Side-chain replacements in a minibinder against lec-8

The target was the probable galaptin lec-8 from Ecdysozoa, possibly a single domain of it: MHTINSPDVPSAHAIREQLRAGSEIHVRGHVTHKHHKDFSVELLSGPHIVLHVNFRFEHDHIVAMNTCTNGAWGAEIRHHNPLKHHDHFNLSIHVHEGYYHISVNGEHLADFPHRFPVESVQAIGLKGAAHIDEISFSGFEFGVDWNSQHDFGHAGYNSYGTETYVAPVFQETHSYNAYF

The starting design was a helical minibinder of 94 residues: GGVRLTEEEAEEIKRRFRAVLRRFDPEVGDEIYRRVTERMKKYNMVPDAAPIAFMVYLRRAAREGRISRETFREARRALREEFERFEREVRRRR

Co-folded model of the target and the binder:
Amino acid sequence: MHTINSPDVPSAHAIREQLRAGSEIHVRGHVTHKHHKDFSVELLSGPHIVLHVNFRFEHDHIVAMNTCTNGAWGAEIRHHNPLKHHDHFNLSIHVHEGYYHISVNGEHLADFPHRFPVESVQAIGLKGAAHIDEISFSGFEFGVDWNSQHDFGHAGYNSYGTETYVAPVFQETHSYNAYF
Amino acid sequence: GGVRLTEEEAEEIKRRFRAVLRRFDPEVGDEIYRRVTERMKKYNMVPDAAPIAFMVYLRRAAREGRISRETFREARRALREEFERFEREVRRRR
């Protein structure tokens, strides 16, 4: 089991092992609300957002889930948001063969189908109105150094979650080329 | 930058990637095409996942010793070149 303690928000962090059925990611923190109306947890593969989990609090009070392929959003899946401002939470992402099983505070929230191969996930991103205490990873084969391979870059996530962020471009110079 | 693929375009790039891989190892190329097709259908993956899934299985084949490290590097380069040509063709059609 690996943990990241008190990560900054916003930030993106390499997932050093390949996701597989049985992998678990737990994000523990609390909702802030200053001037921000939402927060997100994202699984990233090169220029793509493989899984976007967006907790909204102001207008529609929903959790929106989607994939973003080269900057183009797919079909959004919506659920009721169980969190309020200042709530503490444990967001659980359990990888199954056909979907991510997503729970908040021990209650099932949604199943999100694998729109991309889980092996393509390289990083986890945090942004918006949340303070994160811990990210933990379990159910991985932590004897295989997947992220030490030069084919998996994370250099394209500089300034993630800020106004200056530009997602990696597949054809130019970025980590997405790690698949080729 | 990149292009969003249709179902038809995903089928096209799968066929083209299969053809490229067959130049190196026909049996491996055919197997990867089958596995990608089966997995994408079983889990209802997006069309854009097709080239990524090919690379997942190509890397697995190399790790399992079914193709040499040299063949893997050459095949990877050939797939990259084919994908770049494919993307240019898709953009020109639109």

The site centred on the target's Arg115–Phe116–Pro117 loop and nearby Glu119, flanked by Thr69, Glu97 and the C-terminal residues. The binder faced it mainly with its third helix and the preceding loop. All structures and binding effects described here were computed, and no binder was ever made or assayed.

Trial 1. R59V with R80L left predicted binding about level with the starting design. The binder's Arg59, in helix 3, had hydrogen-bonded to the backbone of target Ala178, whereas valine found no lasting partner. In helix 4, Leu80 exchanged arginine's hold on target Phe180 for contact with Phe170, and the binder shifted. Neither original hydrogen bond appeared essential, and the start remained the running best.

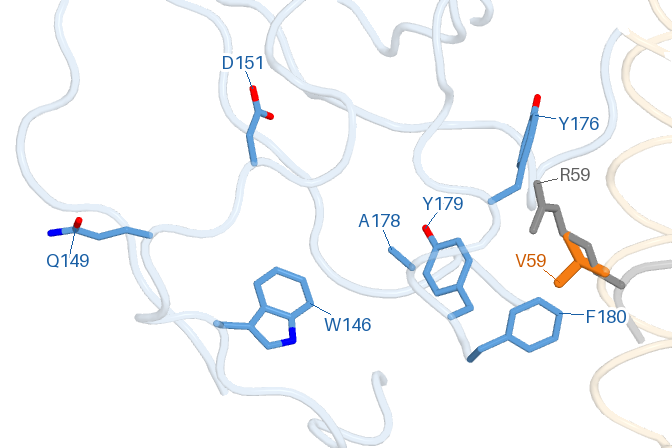
R59V near target Ala178, Tyr179 and Phe180, with the old side chain gray, the new one orange and target residues blue. In every panel, a dashed line is a polar contact in that particular model; the description keeps to bonds found in a majority of the models.

Trial 2. R4H with V56A gave a large predicted loss. In the binder's N-terminal loop, His4 hydrogen-bonded to target Asn70, where arginine had rested against Thr69. Ala56, in helix 3, still reached target Glu119, but the binder moved and its Val46 lost a backbone hydrogen bond to target Arg115. That disruption may have outweighed the new contacts.

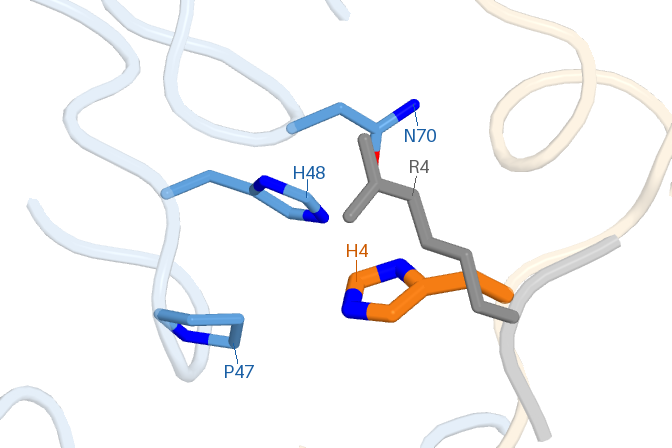
R4H near target His48 and Asn70, with the old binder laid onto the new pose.

Trial 3. A large predicted loss followed V56N with F83L. No reliable binding arrangement emerged. The binder's Val56 had lain against target Glu119, while its Phe83, in helix 4, had no persistent target contact. Asparagine is costly to shield from water and a poor helix former, which may have mattered, although Leu83 could also have contributed.

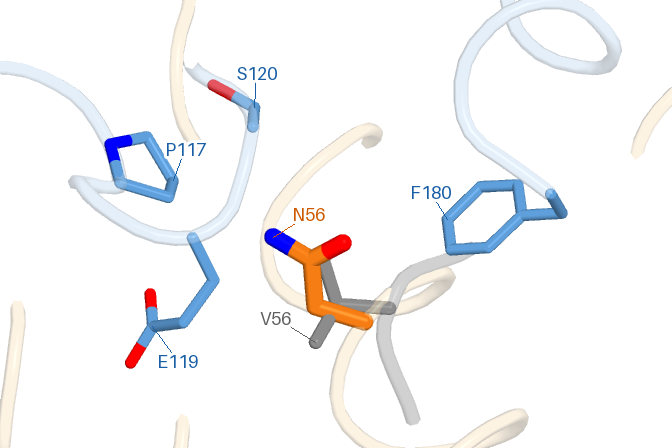
V56N beside target Pro117, Glu119 and Ser120.

Trial 4. V46N with D48Y made no appreciable predicted difference. In the loop before helix 3, the binder's Asn46 gave up valine's packing against target Arg115 and Phe116, but kept the backbone bond to Arg115 and added a hydrogen bond to Thr69. Tyr48, in helix 3, met target His48 and Asn70 in place of Thr69. In the altered pose, these exchanges seemed to balance.

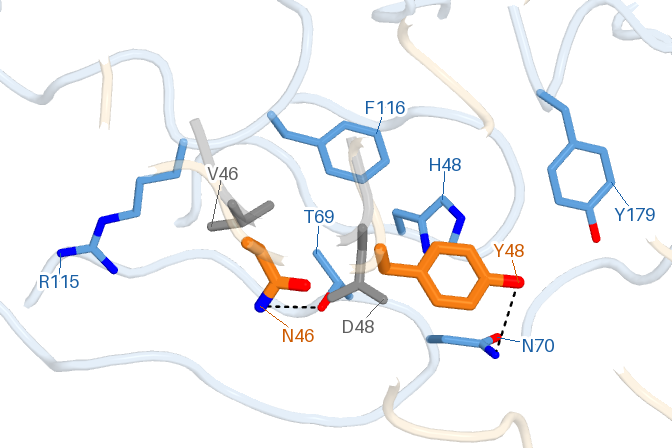
D48Y and V46N among target His48, Thr69, Asn70, Arg115 and Phe116.

Trial 5. M45N with R63K produced a large predicted loss. The binder's loop residue Met45 had covered target Arg115, Phe116 and Pro117. Asparagine retained only Arg115 and hydrogen-bonded to the backbone of His114. In helix 3, Lys63 merely grazed target Val144, where arginine had leaned on Trp146. A polar bond was plausibly a poor exchange for nonpolar cover over the phenylalanine and proline rings.

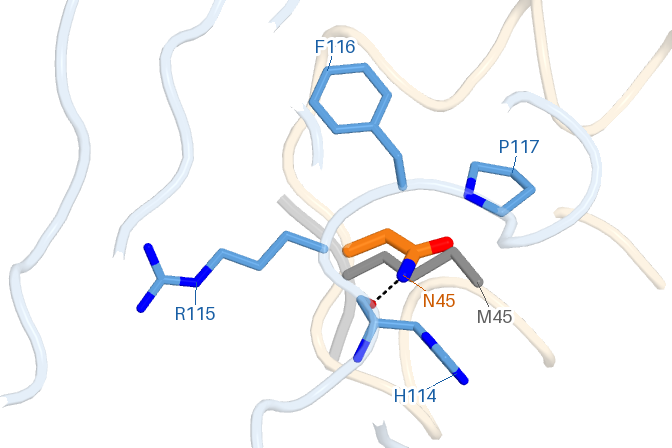
M45N beside the target segment from His114 to Pro117.

Trial 6. For F17V with V56K, the result was a large predicted loss, and the binder could not be placed with confidence. Its Phe17, in helix 1, had made no regular target contact, so shrinking it may have disturbed the fold. Lys56 offered a charge complementary to target Glu119, but its long, flexible chain may have fitted poorly where valine had sat.

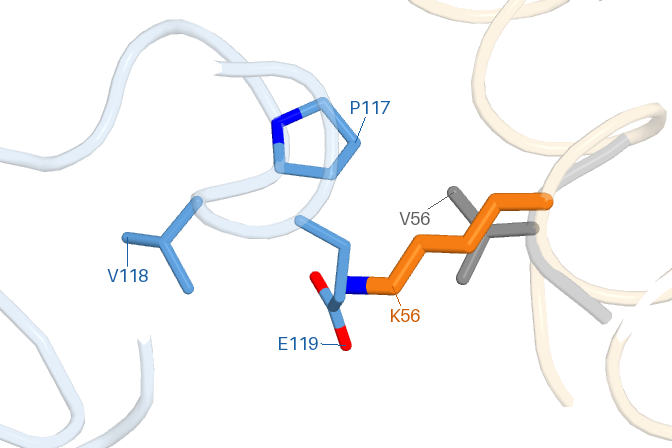
V56K near target Pro117, Val118 and Glu119, with the variant laid onto the earlier pose.

Trial 7. A49W with R59M, both in helix 3, led to a large predicted loss, with no dependable model of the complex. The binder's Ala49 had sat against target Phe116, probably leaving little room for an indole ring. Met59 could not make arginine's hydrogen bond to target Ala178, but that bond had seemed dispensable in trial 1, making tryptophan the likelier cause.

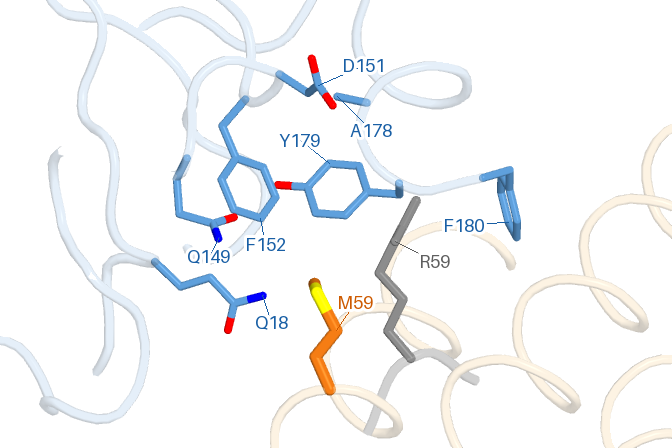
R59M near target Ala178, Tyr179 and Phe180.

Trial 8. M45S with A49Q incurred a large predicted loss and left the docking uncertain. In the binder's loop, serine removed most of the side chain that had spanned target Arg115 to Pro117. In helix 3, glutamine put a longer, polar group where alanine had met target Phe116. Either could have spoiled the fit to this nonpolar patch.

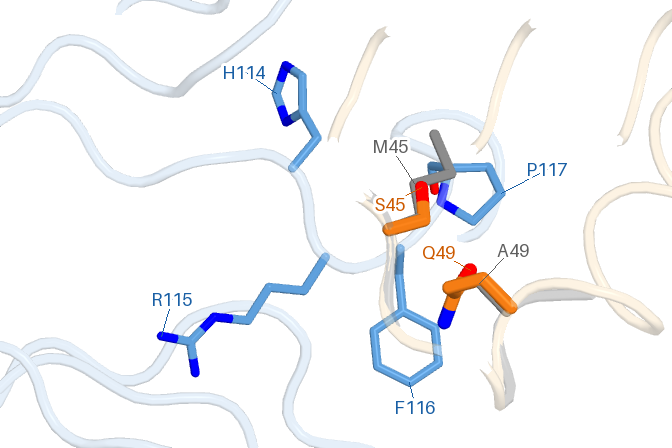
A49Q and M45S near target Arg115, Phe116 and Pro117, with the variant laid onto the earlier pose.

Trial 9. With V46A and V56I, predicted binding was essentially unchanged. The binder's Ala46 shed valine's side-chain contacts but preserved the backbone bond to target Arg115. Ile56 extended the contact of helix 3 from target Glu119 to Pro117 and Tyr179. The pair suggested that position 46 worked chiefly through its main chain and that position 56 accepted a slightly larger branched hydrocarbon.

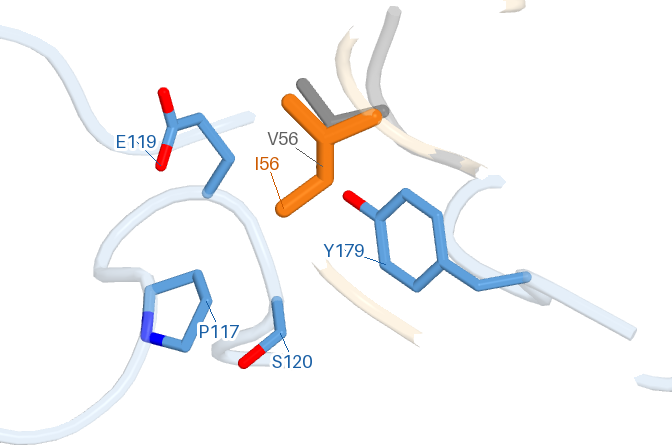
V56I among target Pro117, Glu119 and Tyr179.

Trial 10. Y43A with R59K was about neutral for predicted binding. In helix 2, the binder's Tyr43 had hydrogen-bonded to target Glu97 and touched Gly98, whereas alanine only brushed His114. Lys59 lay against target Tyr176 instead of bonding to Ala178. A new salt bridge from binder Arg76 to target Glu172 may have offered some compensation.

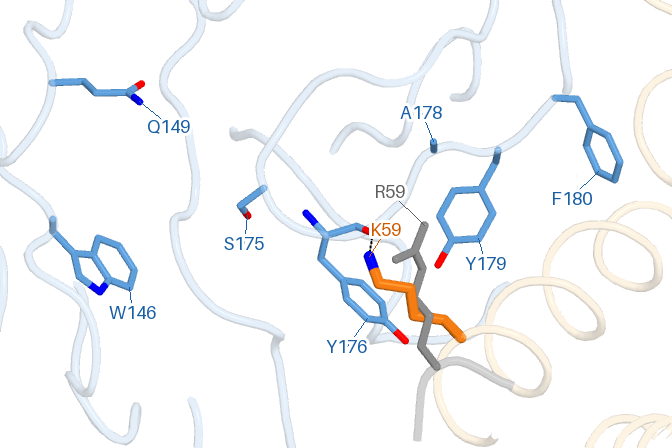
R59K near target Tyr176, Ala178 and Tyr179.

Trial 11. A49V with I52L brought a large predicted loss, and no well-defined complex was obtained. Both binder positions, a turn apart in helix 3, had faced target Phe116, with Ile52 also reaching Pro117 and Tyr176. Valine added bulk and leucine moved a branch point. Since both remained nonpolar, shape seemed to matter here as well as hydrophobicity.

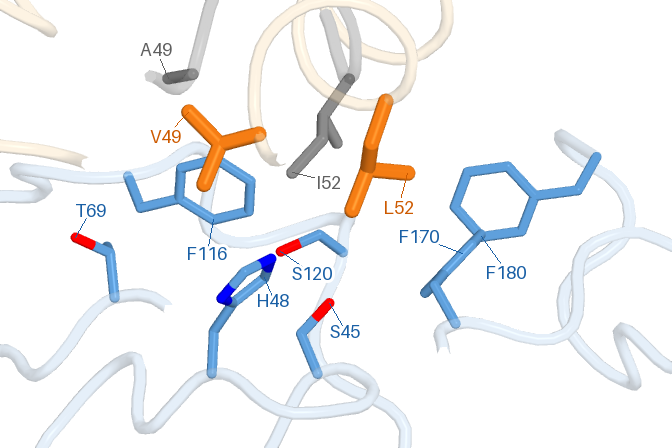
I52L and A49V near target Thr69, Phe116 and Ser120.

Trial 12. R39Q with Y43L, both in helix 2, registered a predicted loss. Neutral Gln39 forfeited the binder's salt bridge from that position to target Glu119. Leu43 lacked tyrosine's hydrogen bond and only skimmed target Glu97, Gly98 and His114. The binder also shifted, losing contacts with target Phe180. Because tyrosine had been expendable in trial 10, the missing charge was the more probable cause.

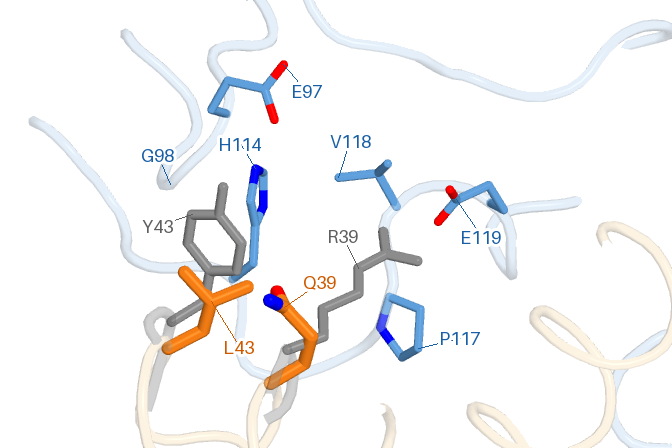
Y43L and R39Q near target Glu97, Gly98, His114 and Glu119.

Trial 13. M45L with D48E yielded a predicted gain. The binder's Leu45 kept methionine's contacts with target Arg115, Phe116 and Pro117 and added His114. Glu48 lay against target Thr69, as aspartate had, while the binder settled into a different position. Leucine may have covered the target loop more fully, and glutamate generally suits a helix better, but their contributions were not separated. This design became the running best.

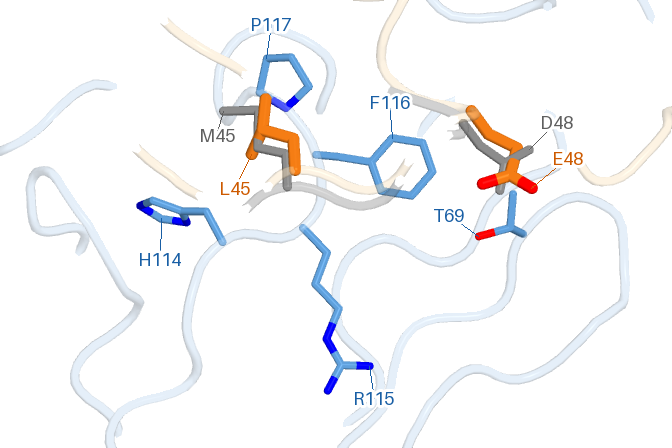
M45L and D48E beside target Thr69 and the segment from His114 to Pro117.

Trial 14. E9D with A53L gave a predicted gain over the trial 13 design. Binder position 9, in helix 1, had no sustained target contact in either form. In helix 3, Leu53 rested against target Pro117, which alanine had scarcely reached. As the binder adjusted, its Ala49 moved from target Phe116 to Pro117 and its Val3 backbone bonded to target Asn70. Fuller burial of the proline was the likely benefit, and both replacements were carried into the new running best.

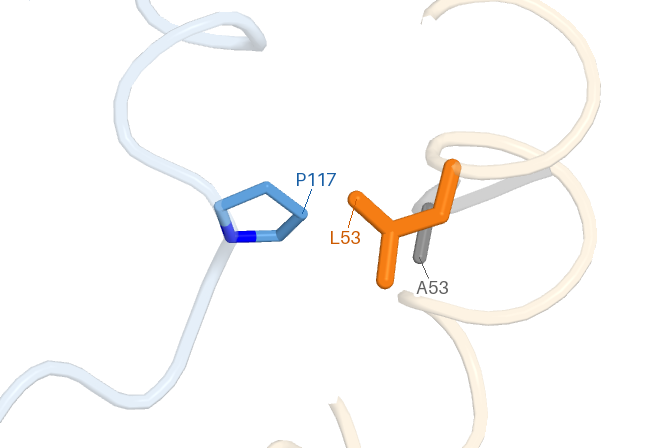
A53L beside target Pro117.

Trial 15. Against that running best, I52W with R80N showed a large predicted loss. The binder's Trp52 kept isoleucine's contacts with target Phe116, Pro117 and Ser120 and added Glu119, while Asn80 lost arginine's contact with target Glu172. The binder was displaced, and its N-terminal loop lost contacts with target Thr69 and Asn70. The bulky ring may have forced a poorer overall fit.

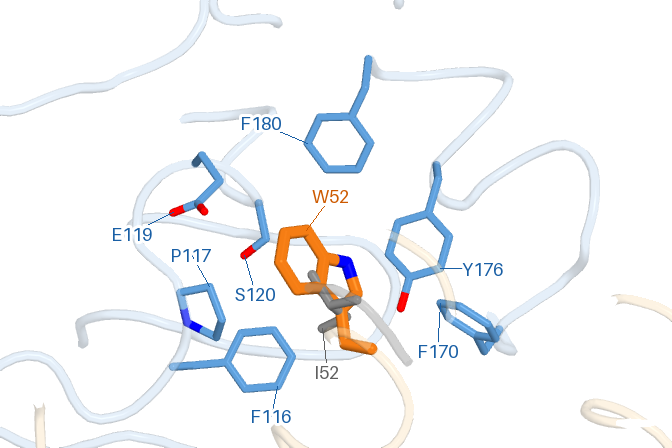
I52W among target Phe116, Pro117, Glu119 and Ser120.

Trial 16. R4A with R39L resulted in a large predicted loss. The binder's Ala4 no longer reached target Thr69 and Ala72, and Leu39 traded the salt bridge to target Glu119 for a glancing contact with Pro117. The binder moved, and its Ile52 slipped off the proline. As in trial 12, removing the charge at position 39 may have been costly, though Ala4 could have shared responsibility.

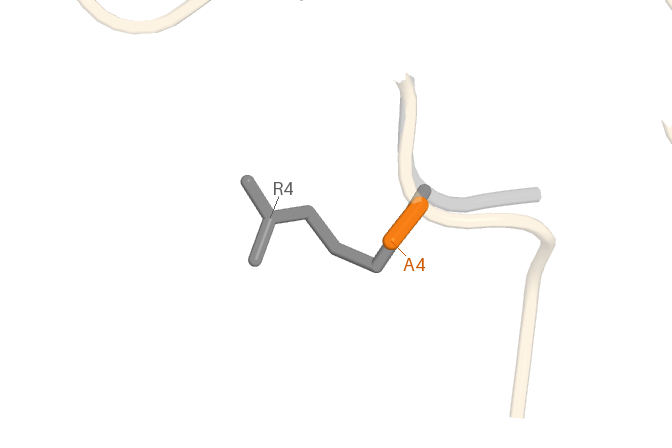
R4A with the old binder laid onto the new pose and no target residue near enough to draw.

Trial 17. R15G with I52P caused a large predicted loss. Binder position 15, in helix 1, had no stable target contact before or after. Pro52 still met target Phe116 and Pro117, exchanging Ser120 for Tyr179. The contacts explained little, but glycine and proline both tend to destabilize helices, so a weakened scaffold was plausible.

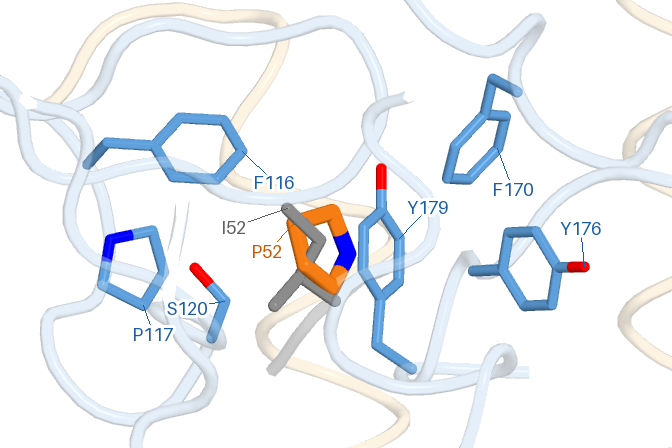
I52P near target Phe116, Pro117, Ser120 and Tyr179.

The best design overall came from trial 14 and carried E9D, M45L, D48E and A53L. It had a confidently modelled interface and a large predicted gain over the start: GGVRLTEEDAEEIKRRFRAVLRRFDPEVGDEIYRRVTERMKKYNLVPEAAPILFMVYLRRAAREGRISRETFREARRALREEFERFEREVRRRR

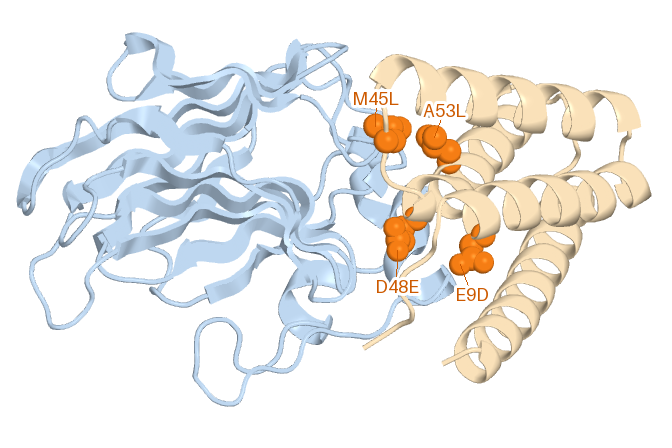
The final complex, with the target pale blue, the binder pale orange and side chains that differ from the start as orange spheres.

The predictions favored closely fitted nonpolar cover over the target's Phe116 and Pro117, supplied by leucine at binder positions 45 and 53, alanine at 49 and isoleucine at 52. Beside target Glu119, they favored valine or isoleucine at binder position 56, with Arg39 and Arg60 forming salt bridges, although Arg60 was never varied. The backbone bond from binder position 46 to target Arg115 appeared more important than the side chain there. Near target Thr69, the preferred design had Arg4 and Glu48, while binder positions 43, 59 and 80 tolerated some replacements.

The predictions argued against short polar residues at binder position 45, anything larger than alanine at 49, a reshaped side chain at 52, a polar or smaller one at 56, and removal of the arginines at 4 and 39. Since every trial paired two replacements, each of these preferences remained an inference.